Designing a minibinder against ribonuclease VapC

The target is the ribonuclease VapC from Tetrasphaera, or possibly one domain of it.

Target sequence: MSWFIDSTIPIYAMRAESAWRPRCRAFLARAAAENRPLHCSVEALQEVLFHRLRRTSREQALAEVVALEASVVAHDFSLDVWRSARQLAAGGDLRGRDAIHAATALALGFTEIVSIDADFDGAPGLRRVNP

The site is a mostly helical surface where alanines and other nonpolar residues lie among charged ones. The 69-residue binder meets it with two helices. Nothing here was made or tested, and all structures and binding effects are predictions.

Starting binder: MAKKKKKQKEVDDLLKELFKAAEKVIKKKKSQKGKGDDDSNSSPKVLIAILKIQDEIDKEMEDVDKEKD

Predicted complex (target, then binder):
């Protein structure tokens, strides 16, 4: 059994002074202990890198995102995913990169996405699960 | 002063070693992916290790602040 995550999981696991940090860290520890693969869009890797480059040194941010890449099964942002994401965004409840995450999860046959972002509650066929 | 410098070097060394280990995992995935392999063996252990290094870095910053007290 595997999980699909968006970028909020690693971002908040790394973010100081967030009430979500302990829960995101506990989720990652559970996934490791249960040998459950974590899937994500490559967009999640870019979001983590961008977030960390603004908050730490370039060397540390790169080490962090490479560790994340090593730790997940990342899936391409293909033209097919773009077309699906565009249709989700047209529905009005999903914004930009959230539509990419949802489209990627659905394309892989996931029915759940692990995320803090309540915007995913508006994605048809996909249920948001808290970490 | 010597204690703090030794601690910082330990953190820097761990970060470098983790970065090398993560790169090896990624290179192995690329080779296996080209051969149609199974990706079920991915694990967040490398990410958890980097989180521990982040905690050590944060602790180092706290120790600097406490030197004023």
């Amino acid at each position: 059994m595997s999980w699909f995550i968006d970028s909020t999981i690693p971002i908040y696991a790394m973010r100081a002074e967030s009430a979500w940090r302990p829960r995101c860290r506990a989720f990652l520890a559970r996934a490791a202990a249960e040998n459950r693969p974590l899937h994500c869009s490559v967009e999640a890797l870019q979001e983590v890198l961008f977030h960390r480059l603004r908050r730490t040194s370039r060397e540390q941010a790169l080490a962090e995102v490479v560790a994340l890449e090593a730790s997940v099964v990342a899936h391409d942002f293909s033209l097919d995913v773009w077309r699906s994401a565009r249709q989700l965004a047209a529905g009005g409840d999903l914004r930009g990169r959230d539509a990419i995450h949802a489209a990627t999860a659905l394309a892989l046959g996931f029915t759940e996405i692990v995320s803090i972002d309540a915007d995913f509650d508006g994605a048809p066929g996909l249920r948001r699960v808290n970490p | 002063m010597a204690k703090k410098k030794k601690k910082q070097k330990e953190v820097d060394d761990l970060l470098k070693e983790l970065f090398k280990a993560a790169e090896k995992v990624i290179k192995k995935k690329k080779s296996q992916k080209g051969k149609g392999d199974d990706d079920s063996n991915s694990s967040p252990k490398v990410l958890i290790a980097i989180l521990k290094i982040q905690d050590e870095i944060d602790k180092e910053m706290e120790d600097v602040d406490k030197e004023k007290d």

Each design mutates the parent sequence, the best binder so far, and is compared with it. Mutated residues always belong to the binder, and the partners they touch belong to the target.

1. What does L15→F + P44→R + Q54→F do? In helix 1, L15 touches target Q60. In helix 2, P44 meets A31, A32 and L38, while Q54 touches M14 and hydrogen-bonds to E64. Result: Predicted binding is greatly improved, and this becomes the parent sequence. The pose shifts, with F15 against Q60, A63 and E64, R44 against A32 and N35, and F54 against M14, R25 and E64. The rings may bury more surface, though no mutation can be credited alone.

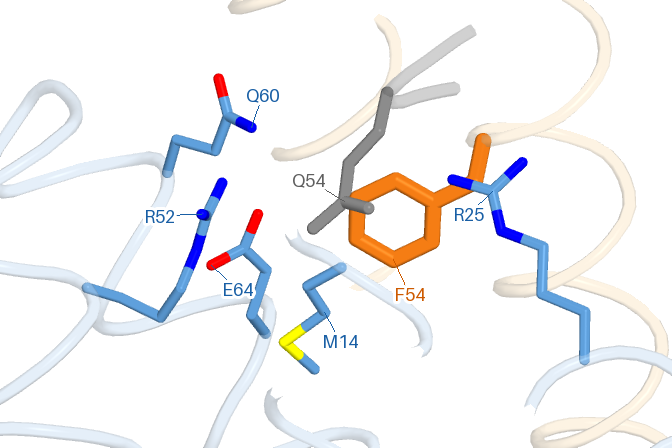
Q54→F near M14, R25 and E64, with the old side chain gray, the new one orange and target residues blue. In every panel, a dashed line is a polar contact in that particular model; the text follows the consensus of the predictions, so the two can differ.

2. How does L18→H + L47→F + D55→A fare? L18 rests on target A67, L47 lies against L28, A32 and S71, and D55 forms a salt bridge with R25. Result: The design is predicted to bind far worse and has no reliable pose. Histidine may be too polar for the alanine surface, or phenylalanine too bulky for L47's space.

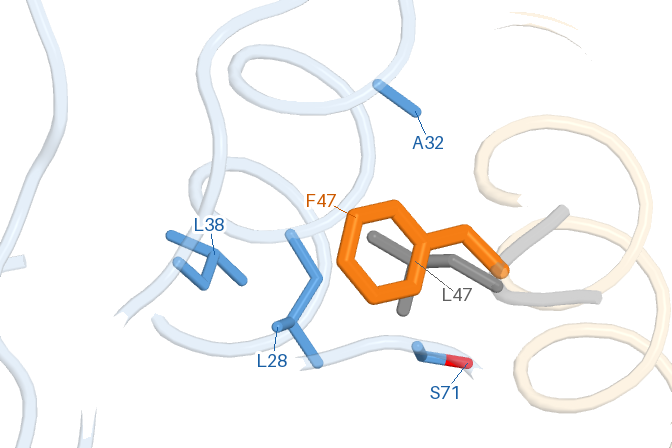
L47→F beside target L28, A32, L38 and S71.

3. What follows from S40→E + S43→A + I50→M + D55→S, all in helix 2? S40 grazes target N35, S43 touches S71 and hydrogen-bonds to the A70 backbone, I50 meets E64, and D55 pairs with R25. Result: The modelled interaction gets stronger, making this the parent sequence. E40 reaches P37, A43 stays on S71, and M50 and S55 make only light contacts. These changes do not clearly explain the gain, but the D55 salt bridge appears dispensable.

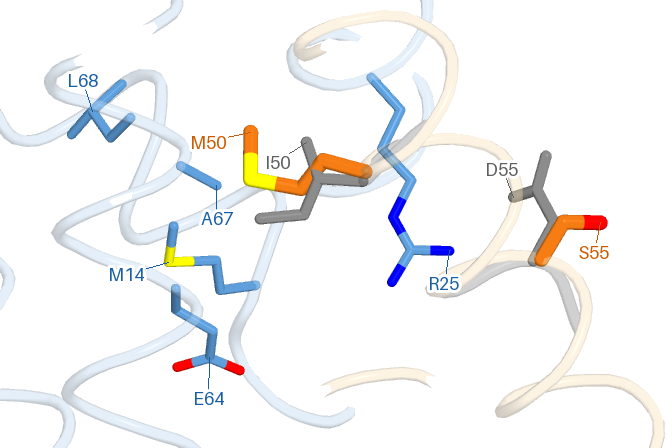
I50→M + D55→S with target M14, R25, E64, A67 and L68.

4. What about E10→Q + L18→T + F54→W? E10 has no lasting partner, L18 touches target A67, and F54 covers M14 and R25. Result: Predicted binding is sharply reduced. W54 spreads onto A13 and L28, but T18 only brushes A67, and binder K29 and L47 lose hydrogen bonds to A70 and S71. The larger ring or the shorter threonine may unsettle the fit.

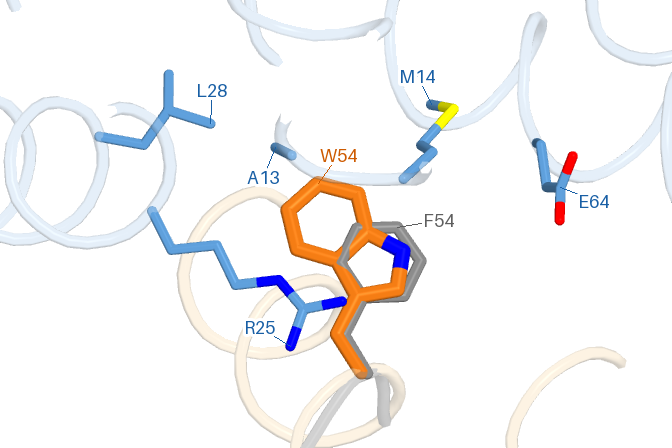
F54→W among target A13, M14, R25, L28 and E64.

5. How does A2→T + F19→I + K27→E + R44→H compare? A2 and K27 have no steady partners. F19 lies on target L62, A63 and V66, and R44 on A32 and N35. Result: The set is predicted to be deleterious. H44 hydrogen-bonds to N35 and the R36 backbone, but I19 loses L62, and binder V46, L47 and F54 each lose a partner. The new bonds may not repay the lost packing.

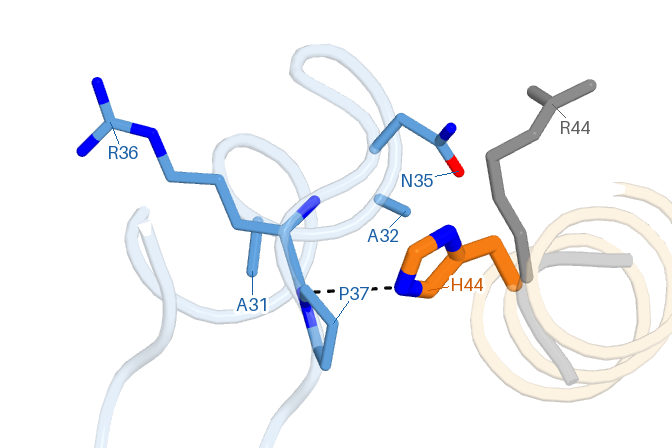
R44→H near target A32, N35 and R36.

6. What is the effect of A22→Q + L51→T + F54→Y? A22 faces target V66 and A67, L51 touches R25, L28 and A29, and F54 meets M14 and R25. Result: The modelled interaction gets much weaker, with no dependable placement. Each mutation brings a polar group into largely nonpolar packing, where shedding water is probably costly.

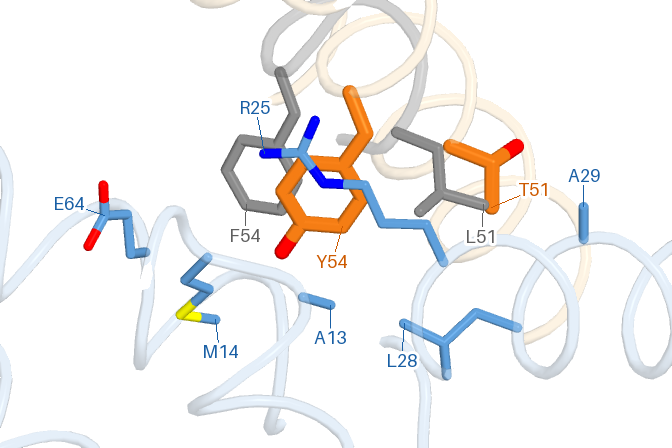
L51→T + F54→Y beside target M14, R25, L28 and A29.

7. What happens with F19→I + A22→S + A43→S? F19 covers target L62, A63 and V66, A22 touches V66 and A67, and A43 meets S71. Result: This design is predicted to bind worse. S43 regains its bond to the A70 backbone, but I19 loses L62, and S22 puts a hydroxyl beside the nonpolar V66 and A67. Either helix 1 change could outweigh that bond.

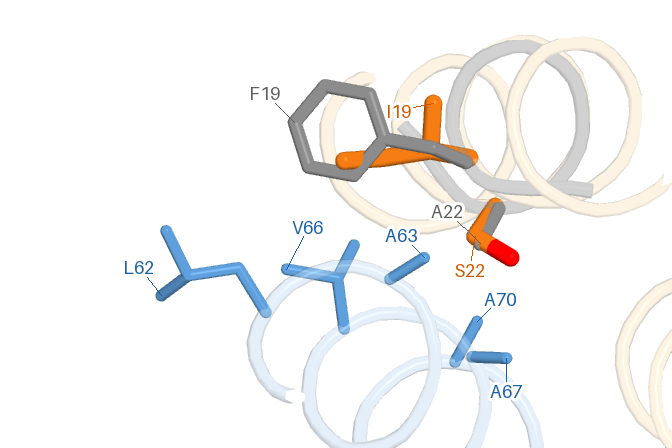
F19→I + A22→S facing target L62, A63, V66 and A67.

8. Where does L18→S + E40→M + I48→F lead? L18 contacts target A67, E40 contacts P37, and I48 contacts A32. Result: Predicted binding is much reduced, and the pose is uncertain. Serine probably leaves A67 poorly covered, and a ring at 48 may crowd the target helix.

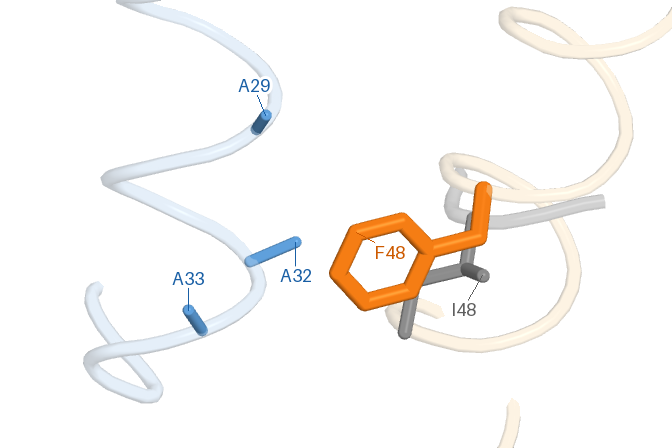
I48→F near target A29, A32 and A33.

9. What does F19→L + A43→L + F54→R do? F19 sits on target L62, A63 and V66, A43 on S71, and F54 on M14 and R25. Result: The combination is predicted to be strongly deleterious, and no trustworthy pose emerges. Arginine would bring positive charge close to target R25, and leucine may not fit at 43.

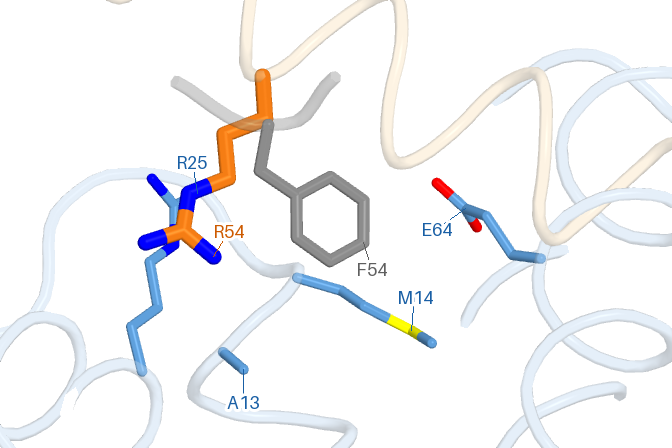
F54→R laid onto the parent's pose, near target M14, R25 and E64.

10. How does D13→E + F15→A + F19→I fare? D13 has no lasting partner, F15 covers target Q60, A63 and E64, and F19 covers L62, A63 and V66. Result: The modelled interaction gets weaker, although binder Q8 gains hydrogen bonds to S57 and Q60. I19 keeps its partners this time, whereas A15 only skims the surface, suggesting that the ring at 15 supplies useful packing.

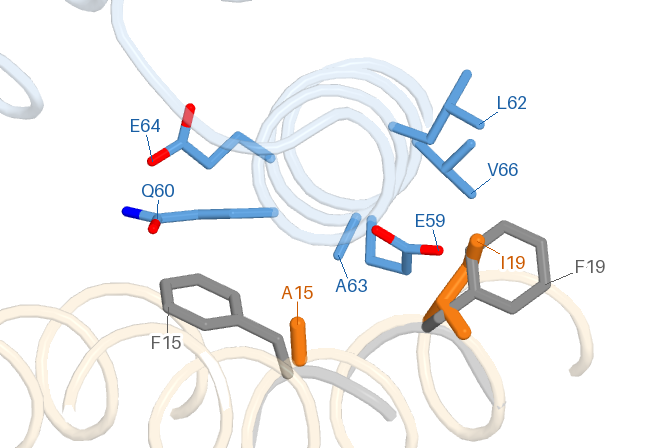
F15→A + F19→I along target Q60, L62, A63, E64 and V66.

11. What follows from Q8→E + D39→V + V46→G? Q8 and D39 make no steady contact, while V46 lies against target A67 and A70. Result: The design is predicted to bind better and becomes the parent sequence. The G46 backbone hydrogen-bonds to S71, V39 grazes V73, and binder E40 gains a hydrogen bond to H39. Losing the valine side chain may let helix 2 settle closer, though its share is not isolated.

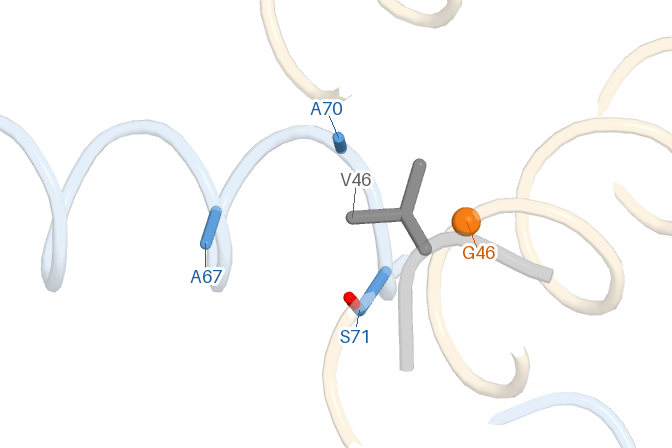
V46→G beside target A67, A70 and S71.

12. What about F19→I + E40→D + G46→A? F19 touches target A63 and V66, E40 touches P37 and hydrogen-bonds to H39, and G46 bonds to S71. Result: Predicted binding is greatly reduced. I19 keeps its partners, but D40 loses its own, and A46 touches A70 without the S71 bond. Aspartate seems too short, and even a methyl group at 46 may hold the backbone away.

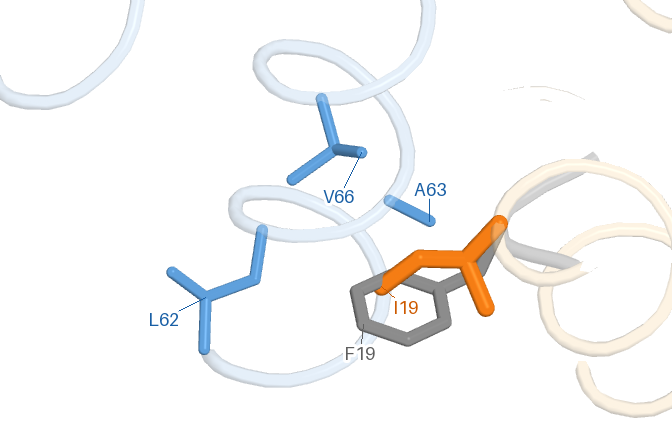
F19→I near target L62, A63 and V66.

13. How does A21→D + I53→F + D63→L compare? None of these residues, in helix 1 or 2, steadily touches the target. Result: The set is predicted to be roughly neutral, and the parent sequence stays. The replacements also find no partners, which probably explains the tolerance.

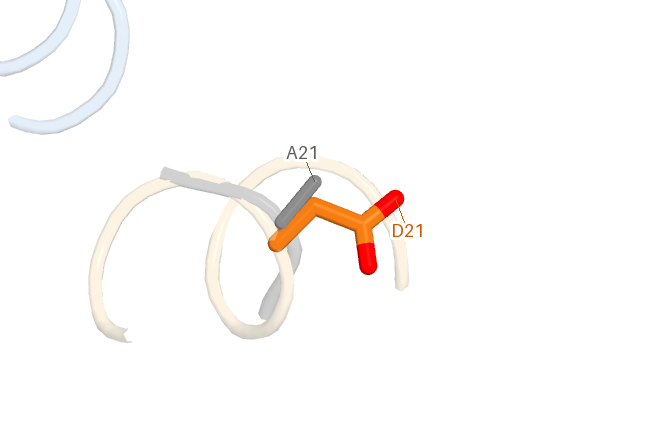
A21→D, with no target residue close enough to draw.

14. What happens with L18→N + I26→F + V39→L + R44→Y? L18 touches target A63 and A67, I26 meets V66, E69 and A70, and V39 grazes V73. R44 hydrogen-bonds to N35 and the A32 backbone. Result: The design is predicted to bind far worse, with no settled pose. Asparagine likely suits the alanines poorly, and tyrosine may not reproduce arginine's bonds.

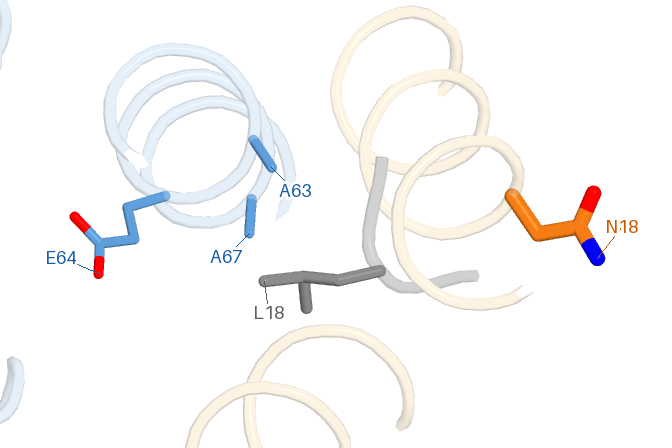
L18→N laid onto the parent's pose, near target A63, E64 and A67.

15. What is the effect of V25→F + E40→S + A43→V + L51→I? V25 meets target A70, E40 meets P37 and H39, A43 meets V72, and L51 meets L28 and A29. Result: The modelled interaction gets far weaker, and the binder cannot be placed reliably. Serine probably falls short of H39, while added bulk at 25 or 43 may push the proteins apart.

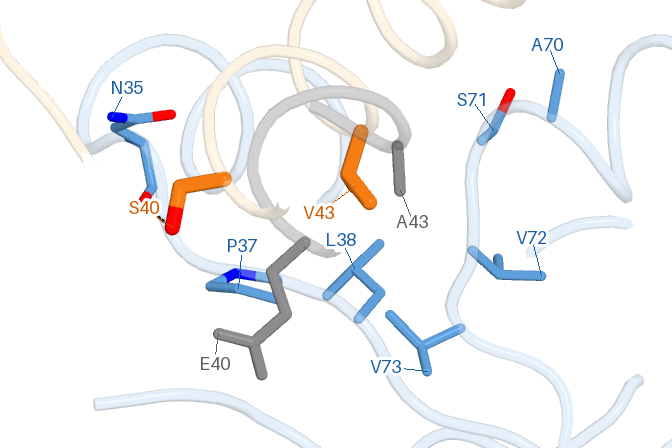
E40→S + A43→V near target P37, S71, V72 and V73.

16. What does A22→G + S42→D + A43→G + M50→G do? A22 touches target V66 and A67, S42 brushes A70, A43 meets V72, and M50 lies on A67 and S71. Result: These mutations are predicted to be strongly deleterious, leaving the pose undetermined. The glycines remove packing surface and probably destabilize the helices.

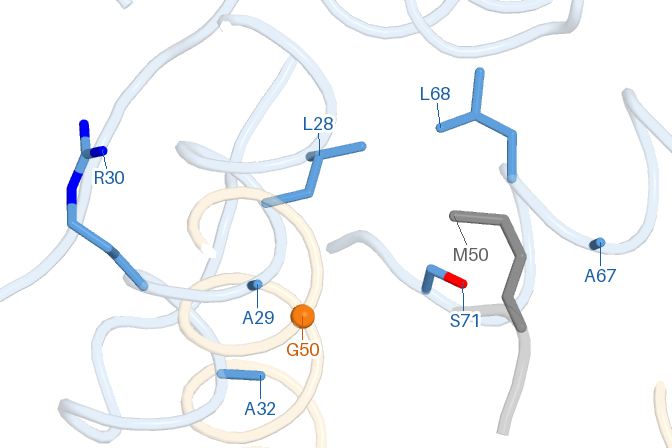
M50→G laid onto the parent's pose, near target A67, L68 and S71.

Design 11 is the best overall. It carries the mutations of designs 1, 3 and 11, has a confidently modelled interface, and is predicted to bind far better than the start.

Final binder: MAKKKKKEKEVDDLFKELFKAAEKVIKKKKSQKGKGDDVENSARKGLIAMLKIFSEIDKEMEDVDKEKD

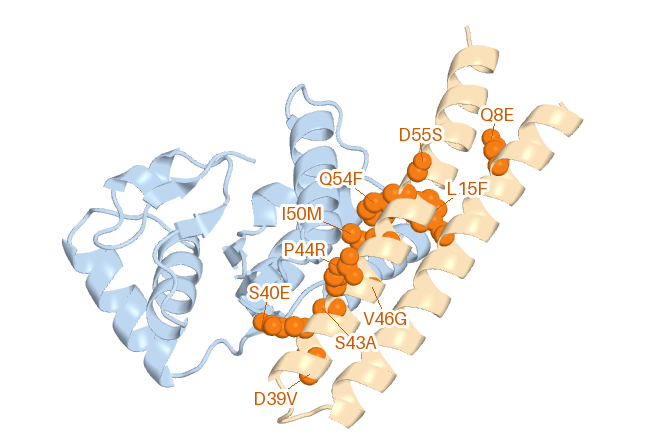
The final complex, with the target pale blue, the binder pale orange and side chains that differ from the start as orange spheres.

What does this target want? Since mutations came in groups, each preference is an inference. On helix 1, the predictions favor nonpolar cover for the target's A63, V66, A67 and A70: phenylalanine at 15 and 19, leucine at 18, a small alanine at 22, and V25 and I26. Binder K29 adds hydrogen bonds to the E69 and V72 backbone.

On helix 2, they favor L47 and L51 against target L28, M50 against A67 and S71, and F54 over M14 and R25. Near target S71 and V72 they favor little bulk, with glycine at 46 and alanine at 43. Long polar side chains suit the edges, where binder E40 reaches H39 and R44 reaches N35. Binder D58 forms salt bridges with target R21 and R25.

The predictions argue against polar residues at 18 or 22, replacing the phenylalanines, shortening E40, enlarging 43 or 46, and introducing several glycines at once.